The target is a bacterial Pleckstrin homology domain-containing protein from Bacillales.

Target sequence: MKWIAEMPYYKVGREIIGNEQITVIDERFIHLYADKITTRYHEFLIRELFDISYRHLGSTEGFLYLHTKHGIFSFSIKTDPTGFIKVVRAAINKKHEQH

Starting nanobody, numbered sequentially rather than by an antibody scheme: QVQLVESGGGLVQAGGSLRLSCTASGRIFNLEFMAWFRQAPGKEREFLATVFASDGRTYYMDSVKGRFTISRDKGKNTVYLQMDSLKPEDTAVYYCTAVIFFYEPHQYWGQGTQVTVSS

Co-folded model of the target and the binder:
């Protein structure tokens, strides 16, 4: 199974090594398929998505949001999401209506 | 540290109107959007409408498009839901939610306000 588009996101975690707590950055991916979008922990049918948006915090840093009928899901990003947003919105429009 | 308080619910006859409001209080740093959800008895909570703080863009579920209007008072961190042409099927507890940034996004929910539409 091959994804149509990919968007890297990250999660900040903490690990204990010896007697010290350190910050660990875990890179993850959002993958768009014909019928669905997947993340590390979730799978969303495209027909259940109504929008994707982002908040820019620095030059390339920010947060990406998936707006679904079940809730709003946020993802920390460090790369420009503009191309990914375009493709996901096109997939949403195809599944819902010719708009 | 952030609290959402809904008001404006009540009993109304079919075809009537209600206006809900929700005020966010506390440390409101980077408000991203506010939205309305509802939950009817025995059903899952469902999204209704959202308004984005950055550009004022709105989005509605098809079931309420044209009947409900979300709007925002920029100066007061308050969101409104104007509900017109109400139907018995709109009977539910209505919840306000907001996503606010402080180092990372945090989602807050109000306790809900009951809307009952009689036939």

All structures and effects of sequence changes here are computed predictions, not measurements.

Mutant 1: What does Leu31→Thr/Tyr59→Asp/Pro105→Gly, one swap in each of the binder's three CDR loops, do to the starting design?

Result: The modelled interaction gets weaker. Originally Tyr59 rests on target Phe50, Pro105 meets target Phe63 and Ser74, and Leu31 grazes target Arg55. The mutant cannot be placed reliably, so lost nonpolar packing is only a plausible cause.

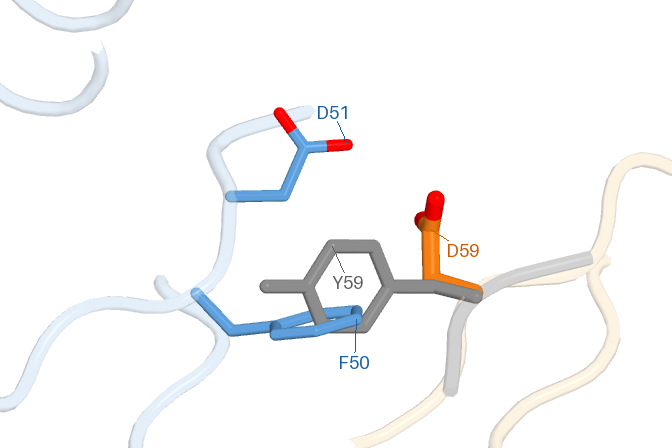
Tyr59→Asp near target Phe50 and Asp51, with the old side chain gray, the new one orange and target residues blue. These views use one predicted model apiece and draw its polar contacts as dashes; the text counts only contacts that most of the models share.

Mutant 2: How does Arg57→Phe/Glu104→Arg/Pro105→Ser, in CDR2 and CDR3, fare?

Result: It is predicted to bind more weakly. Phenylalanine cannot keep Arg57's salt bridge to target Asp51, and serine offers target Phe63 less nonpolar surface than proline. Glu104 only skims that ring. With the new pose uncertain, no single swap can be blamed.

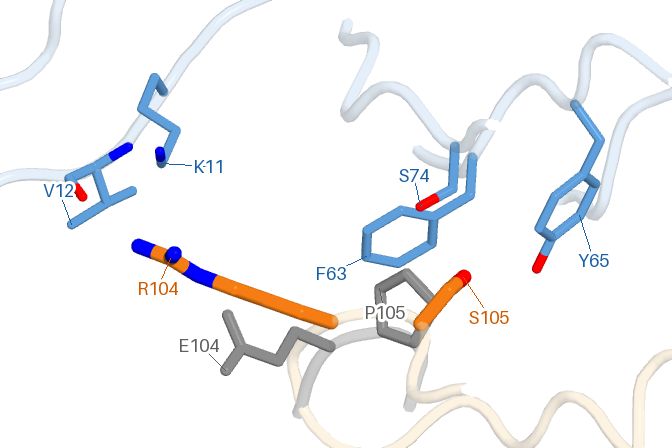
Pro105→Ser/Glu104→Arg laid onto the earlier pose, with target Lys11, Val12, Phe63, Tyr65 and Ser74.

Mutant 3: What follows from Leu31→Lys/Phe33→Met/Phe101→Tyr, in CDR1 and CDR3?

Result: The predicted effect is negative. Binder Phe33 sits against target Tyr65, His67 and Ile72, and Phe101 against target Arg55 and Phe63. No dependable pose emerges, but methionine may fill the ring's place poorly, and lysine brings a like charge near target Arg55.

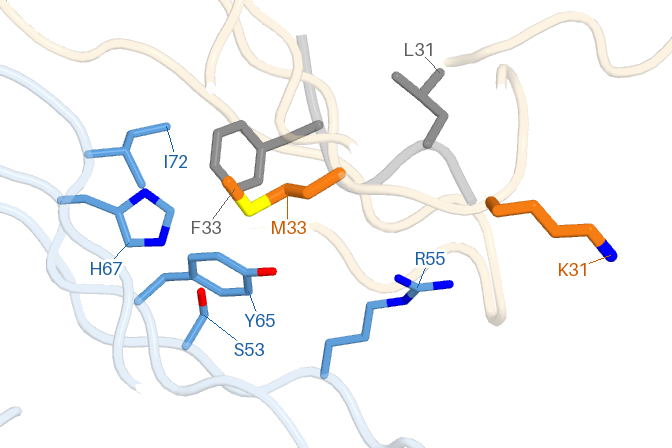
Phe33→Met/Leu31→Lys with target Ser53, Arg55, Tyr65, His67 and Ile72.

Mutant 4: What does Glu32→Gln do by itself in CDR1?

Result: The swap is predicted to weaken binding. Glu32 lies against target Arg55 and Tyr65, forming a salt bridge with the arginine. Glutamine keeps the shape without the charge, and the pose becomes uncertain, suggesting that the bridge matters in this particular sequence.

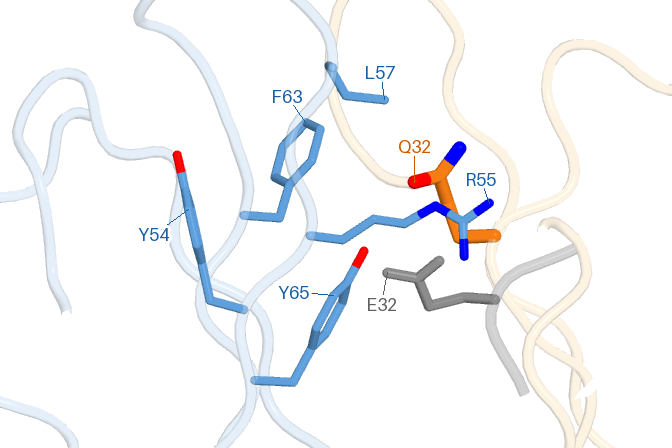
Glu32→Gln among target Tyr54, Arg55, Leu57, Phe63 and Tyr65.

Mutant 5: What happens with Phe101→Leu in CDR3?

Result: Predicted binding is about the same. Leucine contacts target Arg55 and Phe63 just as phenylalanine does, so an aromatic ring seems unnecessary here. The starting design remains the running best.

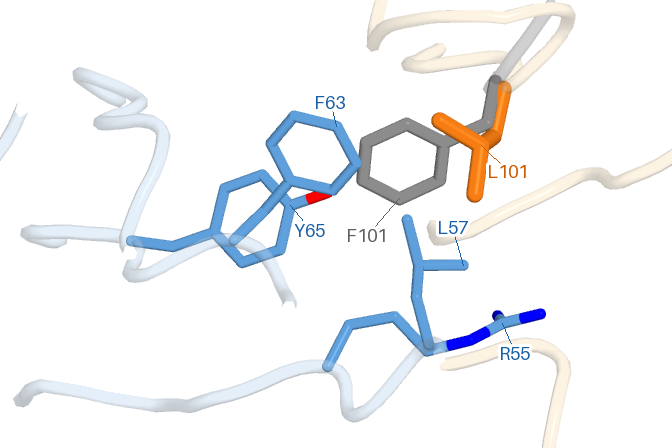
Phe101→Leu beside target Arg55, Leu57, Phe63 and Tyr65.

Mutant 6: What comes of Asn30→Ser/Gln107→His, in CDR1 and CDR3?

Result: The modelled interaction gets stronger, and this becomes the running best. Ser30 keeps a hydrogen bond to target Arg55, without asparagine's packing. Whereas Gln107 only brushes target Ile72, histidine settles against it and hydrogen-bonds to target Ser74. Binder framework residue Phe37 also gains contact with target His70. The histidine ring may suit this partly polar patch, though neither swap is tested alone.

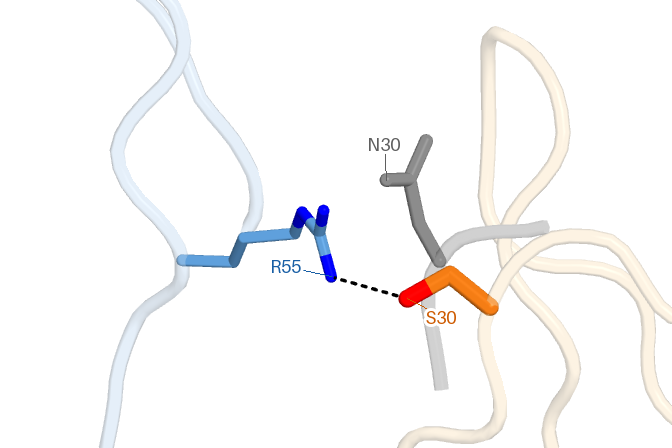
Asn30→Ser next to target Arg55.

Mutant 7: With Ser30 and His107 carried forward, what does Glu32→Gln/Arg57→Lys/Phe101→Ile do across the three loops?

Result: Binding is predicted to weaken. The swaps alter the binder's salt-bridge partners for target Arg55 and Asp51, plus a ring now lying against target Arg55, Leu57 and Phe63. The new contacts are unresolved, and the three effects cannot be separated.

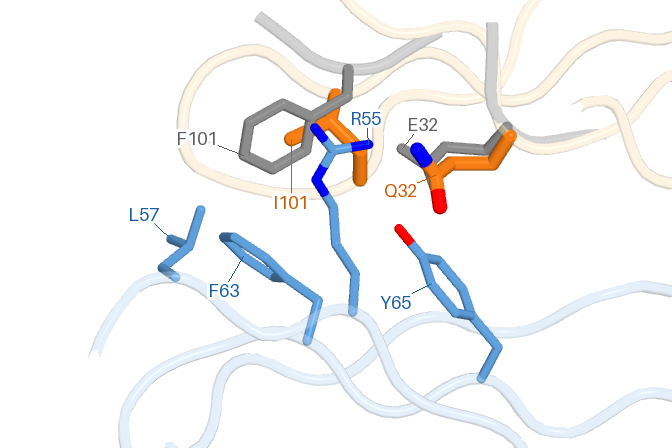
Glu32→Gln/Phe101→Ile laid onto the earlier pose, with target Arg55, Leu57, Phe63 and Tyr65.

Mutant 8: And Arg57→Lys alone, in CDR2?

Result: The predicted effect is negative. Arg57 pairs with target Asp51, despite the like charge of target Arg89 nearby. Lysine is also positive but yields no trustworthy pose, so arginine's reach or its forked hydrogen-bonding tip may count for more than charge alone.

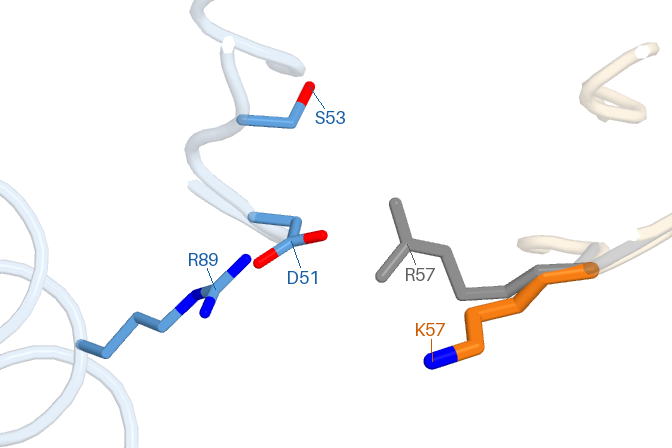
Arg57→Lys laid onto the earlier pose, with target Asp51, Ser53 and Arg89.

Mutant 9: How does the CDR2 pair Arg57→Lys/Tyr59→Trp compare with the running best?

Result: It is predicted to bind more weakly. In the running best, Tyr59 touches and hydrogen-bonds to target Asp51, so both swaps alter partners of that aspartate. The mutant's placement is unclear. Since the lysine is unfavorable alone, this says little about tryptophan.

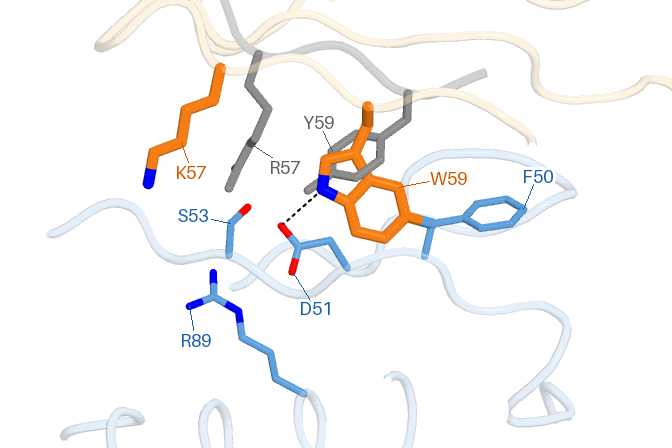
Tyr59→Trp/Arg57→Lys with target Phe50, Asp51, Ser53 and Arg89.

Mutant 10: What is the effect of Phe52→Arg/Phe102→Tyr/Glu104→Thr, in CDR2 and CDR3?

Result: The modelled interaction is essentially unchanged, and the swaps are not kept. Position 52 trades packing against target His67 for glancing contact with target Asp51 and Ser53. Position 102 has no steady partner either way, and Thr104 preserves contact with target Phe63. A backbone hydrogen bond between binder Phe47 and target Lys69 disappears at no evident net cost.

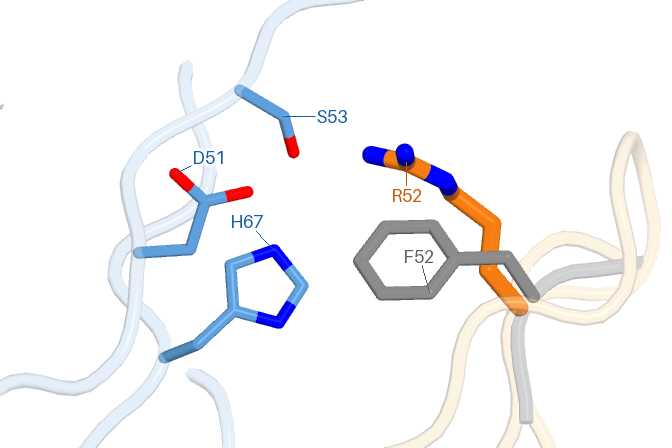
Phe52→Arg near target Asp51, Ser53 and His67.

Mutant 11: Where does Glu32→Gln/Phe52→Ser/Tyr59→Trp, in CDR1 and CDR2, lead?

Result: This mutant is predicted to bind more tightly and becomes the running best. Trp59 gives up tyrosine's hydrogen bond but spreads across target Phe50, Asp51 and His67, while Ser52 lets go of that histidine. Gln32 exchanges the salt bridge for a hydrogen bond to target Tyr65. Binder Thr50 gains contact with target Ile72, while binder Phe47 loses its backbone bond, and Phe101 and Glu104 stop packing against target Arg55 and Phe63, respectively. The small serine may make room for the broad tryptophan ring. Glu32→Gln is unfavorable alone in the starting design, so its effect either depends on context or is outweighed here.

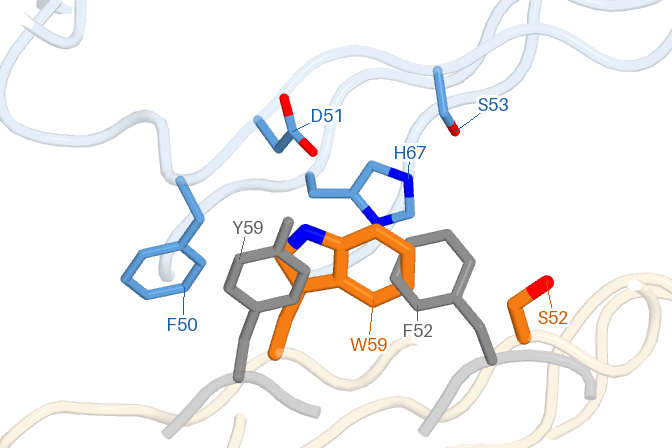
Tyr59→Trp/Phe52→Ser with target Phe50, Asp51, Ser53 and His67.

Mutant 12: With those three swaps kept, what does Thr50→Tyr/Arg57→Leu do in CDR2?

Result: The modelled interaction gets far weaker. Tyrosine may be too bulky where Thr50 meets target Ile72, and leucine cannot form a salt bridge with target Asp51. Both explanations are tentative, as the mutant has no reliable placement.

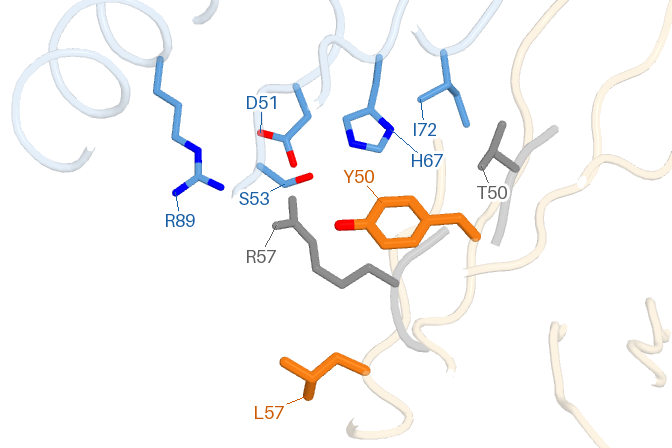
Thr50→Tyr/Arg57→Leu with target Asp51, Ser53, His67, Ile72 and Arg89.

Mutant 13: What about Arg57→Met/Pro105→Ile, in CDR2 and CDR3?

Result: The predicted effect is neutral, and the running best stands. Met57 loses the salt bridge and hardly reaches target Asp51, while Ile105 adds target Tyr65 to proline's contacts with Phe63 and Ser74. Extra packing, or relief of repulsion from target Arg89, may offset the loss.

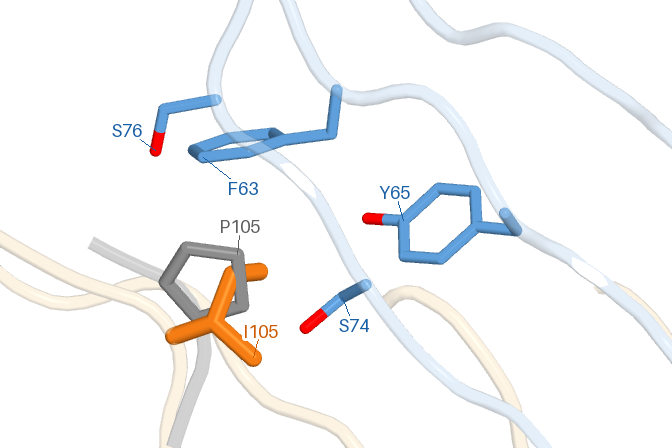
Pro105→Ile beside target Phe63, Tyr65, Ser74 and Ser76.

Mutant 14: What does Tyr103→Gly do in CDR3?

Result: Predicted binding stays level, and the swap is not kept. Tyr103 has no consistent target contact and glycine merely grazes target Phe63, so there is probably little to lose.

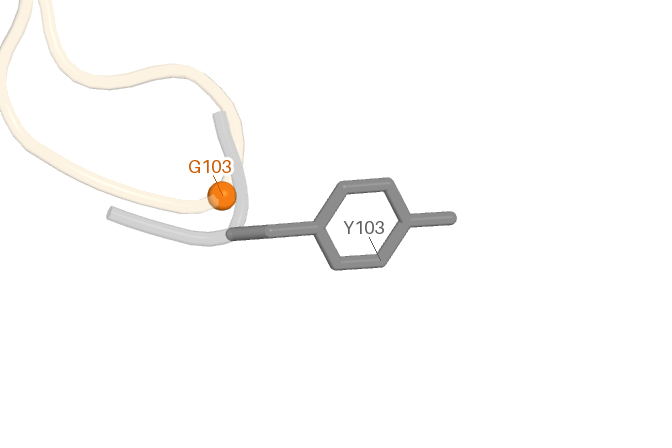
Tyr103→Gly, with no target residue close enough to draw.

Mutant 15: How does Phe33→Leu/Phe101→Ser, in CDR1 and CDR3, turn out?

Result: It is predicted to bind far more weakly. Two binder rings go at once: Phe33 from target Tyr65, His67 and Ile72, and Phe101 from target Leu57 and Phe63. The smaller replacements probably cover these surfaces poorly, although their contacts cannot be established.

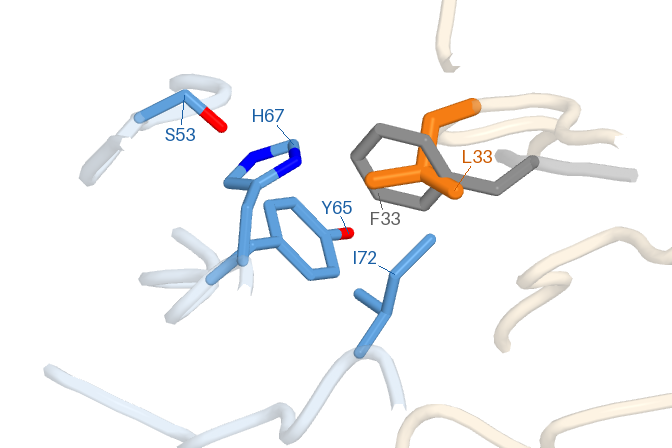
Phe33→Leu with target Ser53, Tyr65, His67 and Ile72.

Mutant 16: What follows from Gln32→Trp in CDR1?

Result: The modelled interaction gets weaker. Tryptophan lies against target Phe63 and Tyr65 but gives up glutamine's contact with target Arg55 and hydrogen bond to Tyr65. Binder His107 also loses its hydrogen bond to target Ser74. Bulk seems a poor substitute for a polar tip here.

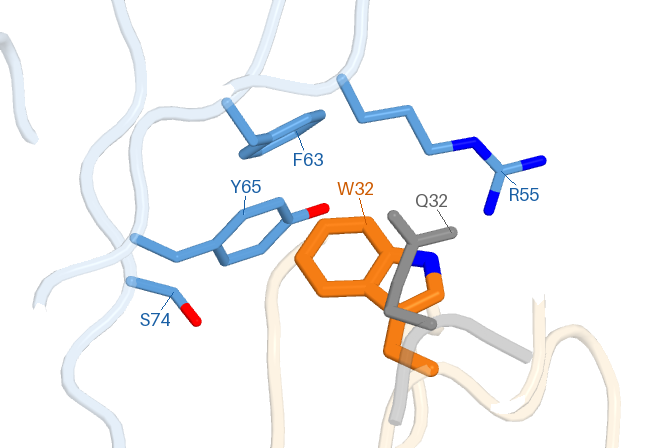
Gln32→Trp among target Arg55, Phe63, Tyr65 and Ser74.

Mutant 17: What does Phe101→Ile do by itself in CDR3?

Result: It is predicted to strengthen binding greatly, giving a new running best. Phenylalanine contacts target Leu57 and Phe63, and isoleucine only Phe63, so the contacts do not explain the gain. Branching close to the backbone might settle the loop, though leucine's neutral outcome comes from a different background and is an imperfect comparison.

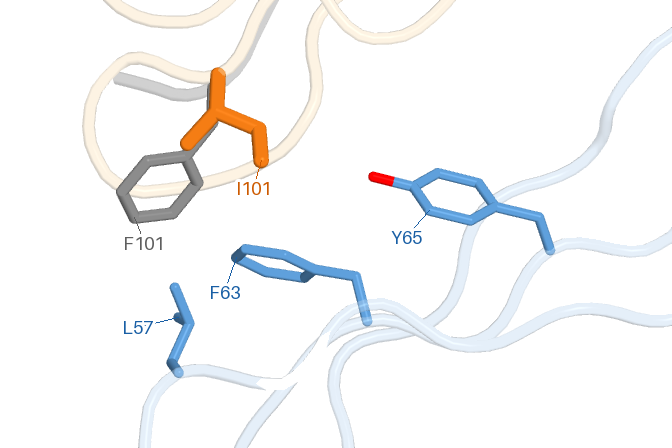
Phe101→Ile beside target Leu57, Phe63 and Tyr65.

Mutant 18: With Ile101 in place, how does Tyr103→Gly in CDR3 fare?

Result: The modelled interaction holds steady, and tyrosine stays. Either residue only skims target Phe63, which suggests that this side chain contributes little.

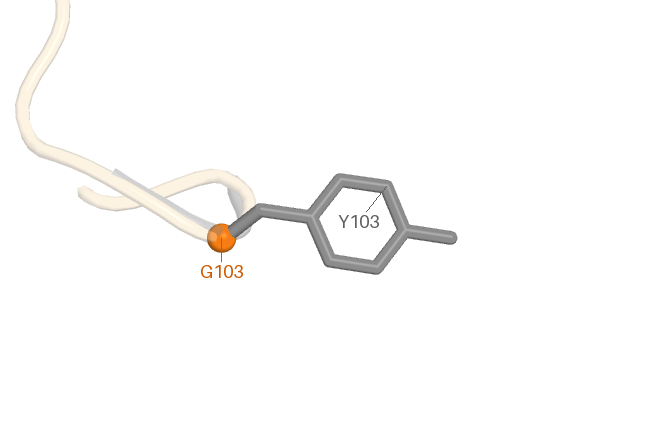
Tyr103→Gly, with no target residue within drawing range.

Mutant 19: What comes of Ser30→Arg/Phe33→Trp/Tyr103→Arg, in CDR1 and CDR3?

Result: The predicted effect is strongly negative. Ser30 and Tyr103 make only marginal contacts, whereas Phe33 nestles against target Tyr65, His67 and Ile72. Tryptophan may crowd that site, and Arg30 may repel target Arg55, but the pose is too uncertain to tell.

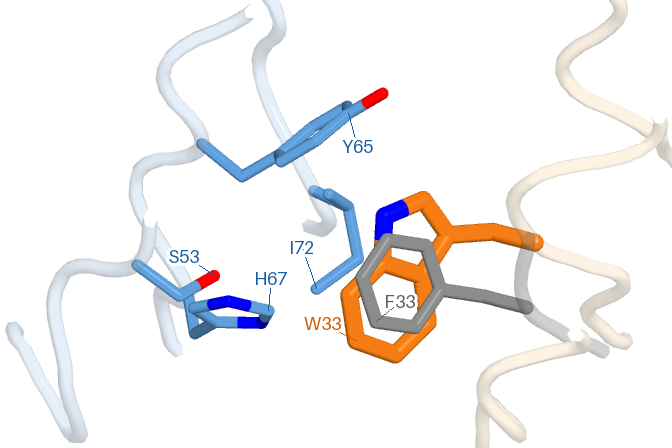
Phe33→Trp with target Ser53, Tyr65, His67 and Ile72.

The best design overall is mutant 17, carrying Asn30→Ser/Glu32→Gln/Phe52→Ser/Tyr59→Trp/Phe101→Ile/Gln107→His. It is predicted to bind far more tightly than the start, with moderate confidence in the modelled interface.

Final sequence: QVQLVESGGGLVQAGGSLRLSCTASGRIFSLQFMAWFRQAPGKEREFLATVSASDGRTWYMDSVKGRFTISRDKGKNTVYLQMDSLKPEDTAVYYCTAVIIFYEPHHYWGQGTQVTVSS

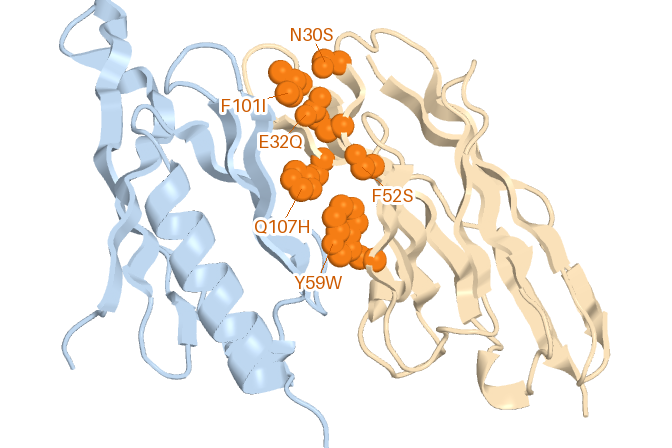
The final complex, with the target pale blue, the binder pale orange and side chains that differ from the start as orange spheres.

The predictions favor a binder that covers the target's strands with well-fitted, largely nonpolar side chains: Phe33 on target Tyr65, His67 and Ile72; Trp59, accompanied by a small Ser52, on target Phe50, Asp51 and His67; Ile101 and Pro105 on target Phe63; and Thr50 and His107 on target Ile72. Binder framework residues Phe37, Phe47 and Met61 cover the target loop from Lys69 to Gly71. Only Ile101 has its benefit isolated by a single swap.

The predictions also favor a slim polar residue at binder position 32, where glutamine ends up hydrogen-bonding to target Arg55 and Tyr65, and arginine over lysine at 57, opposite target Asp51, though methionine is tolerated alongside Ile105. Binder position 103 can do without its side chain. Tryptophan at 32 is disfavored. So, less certainly because they appear only in combinations, are replacements for Phe33, a bulky residue at 50, aspartate at 59, serine at 101, and glycine or serine at 105.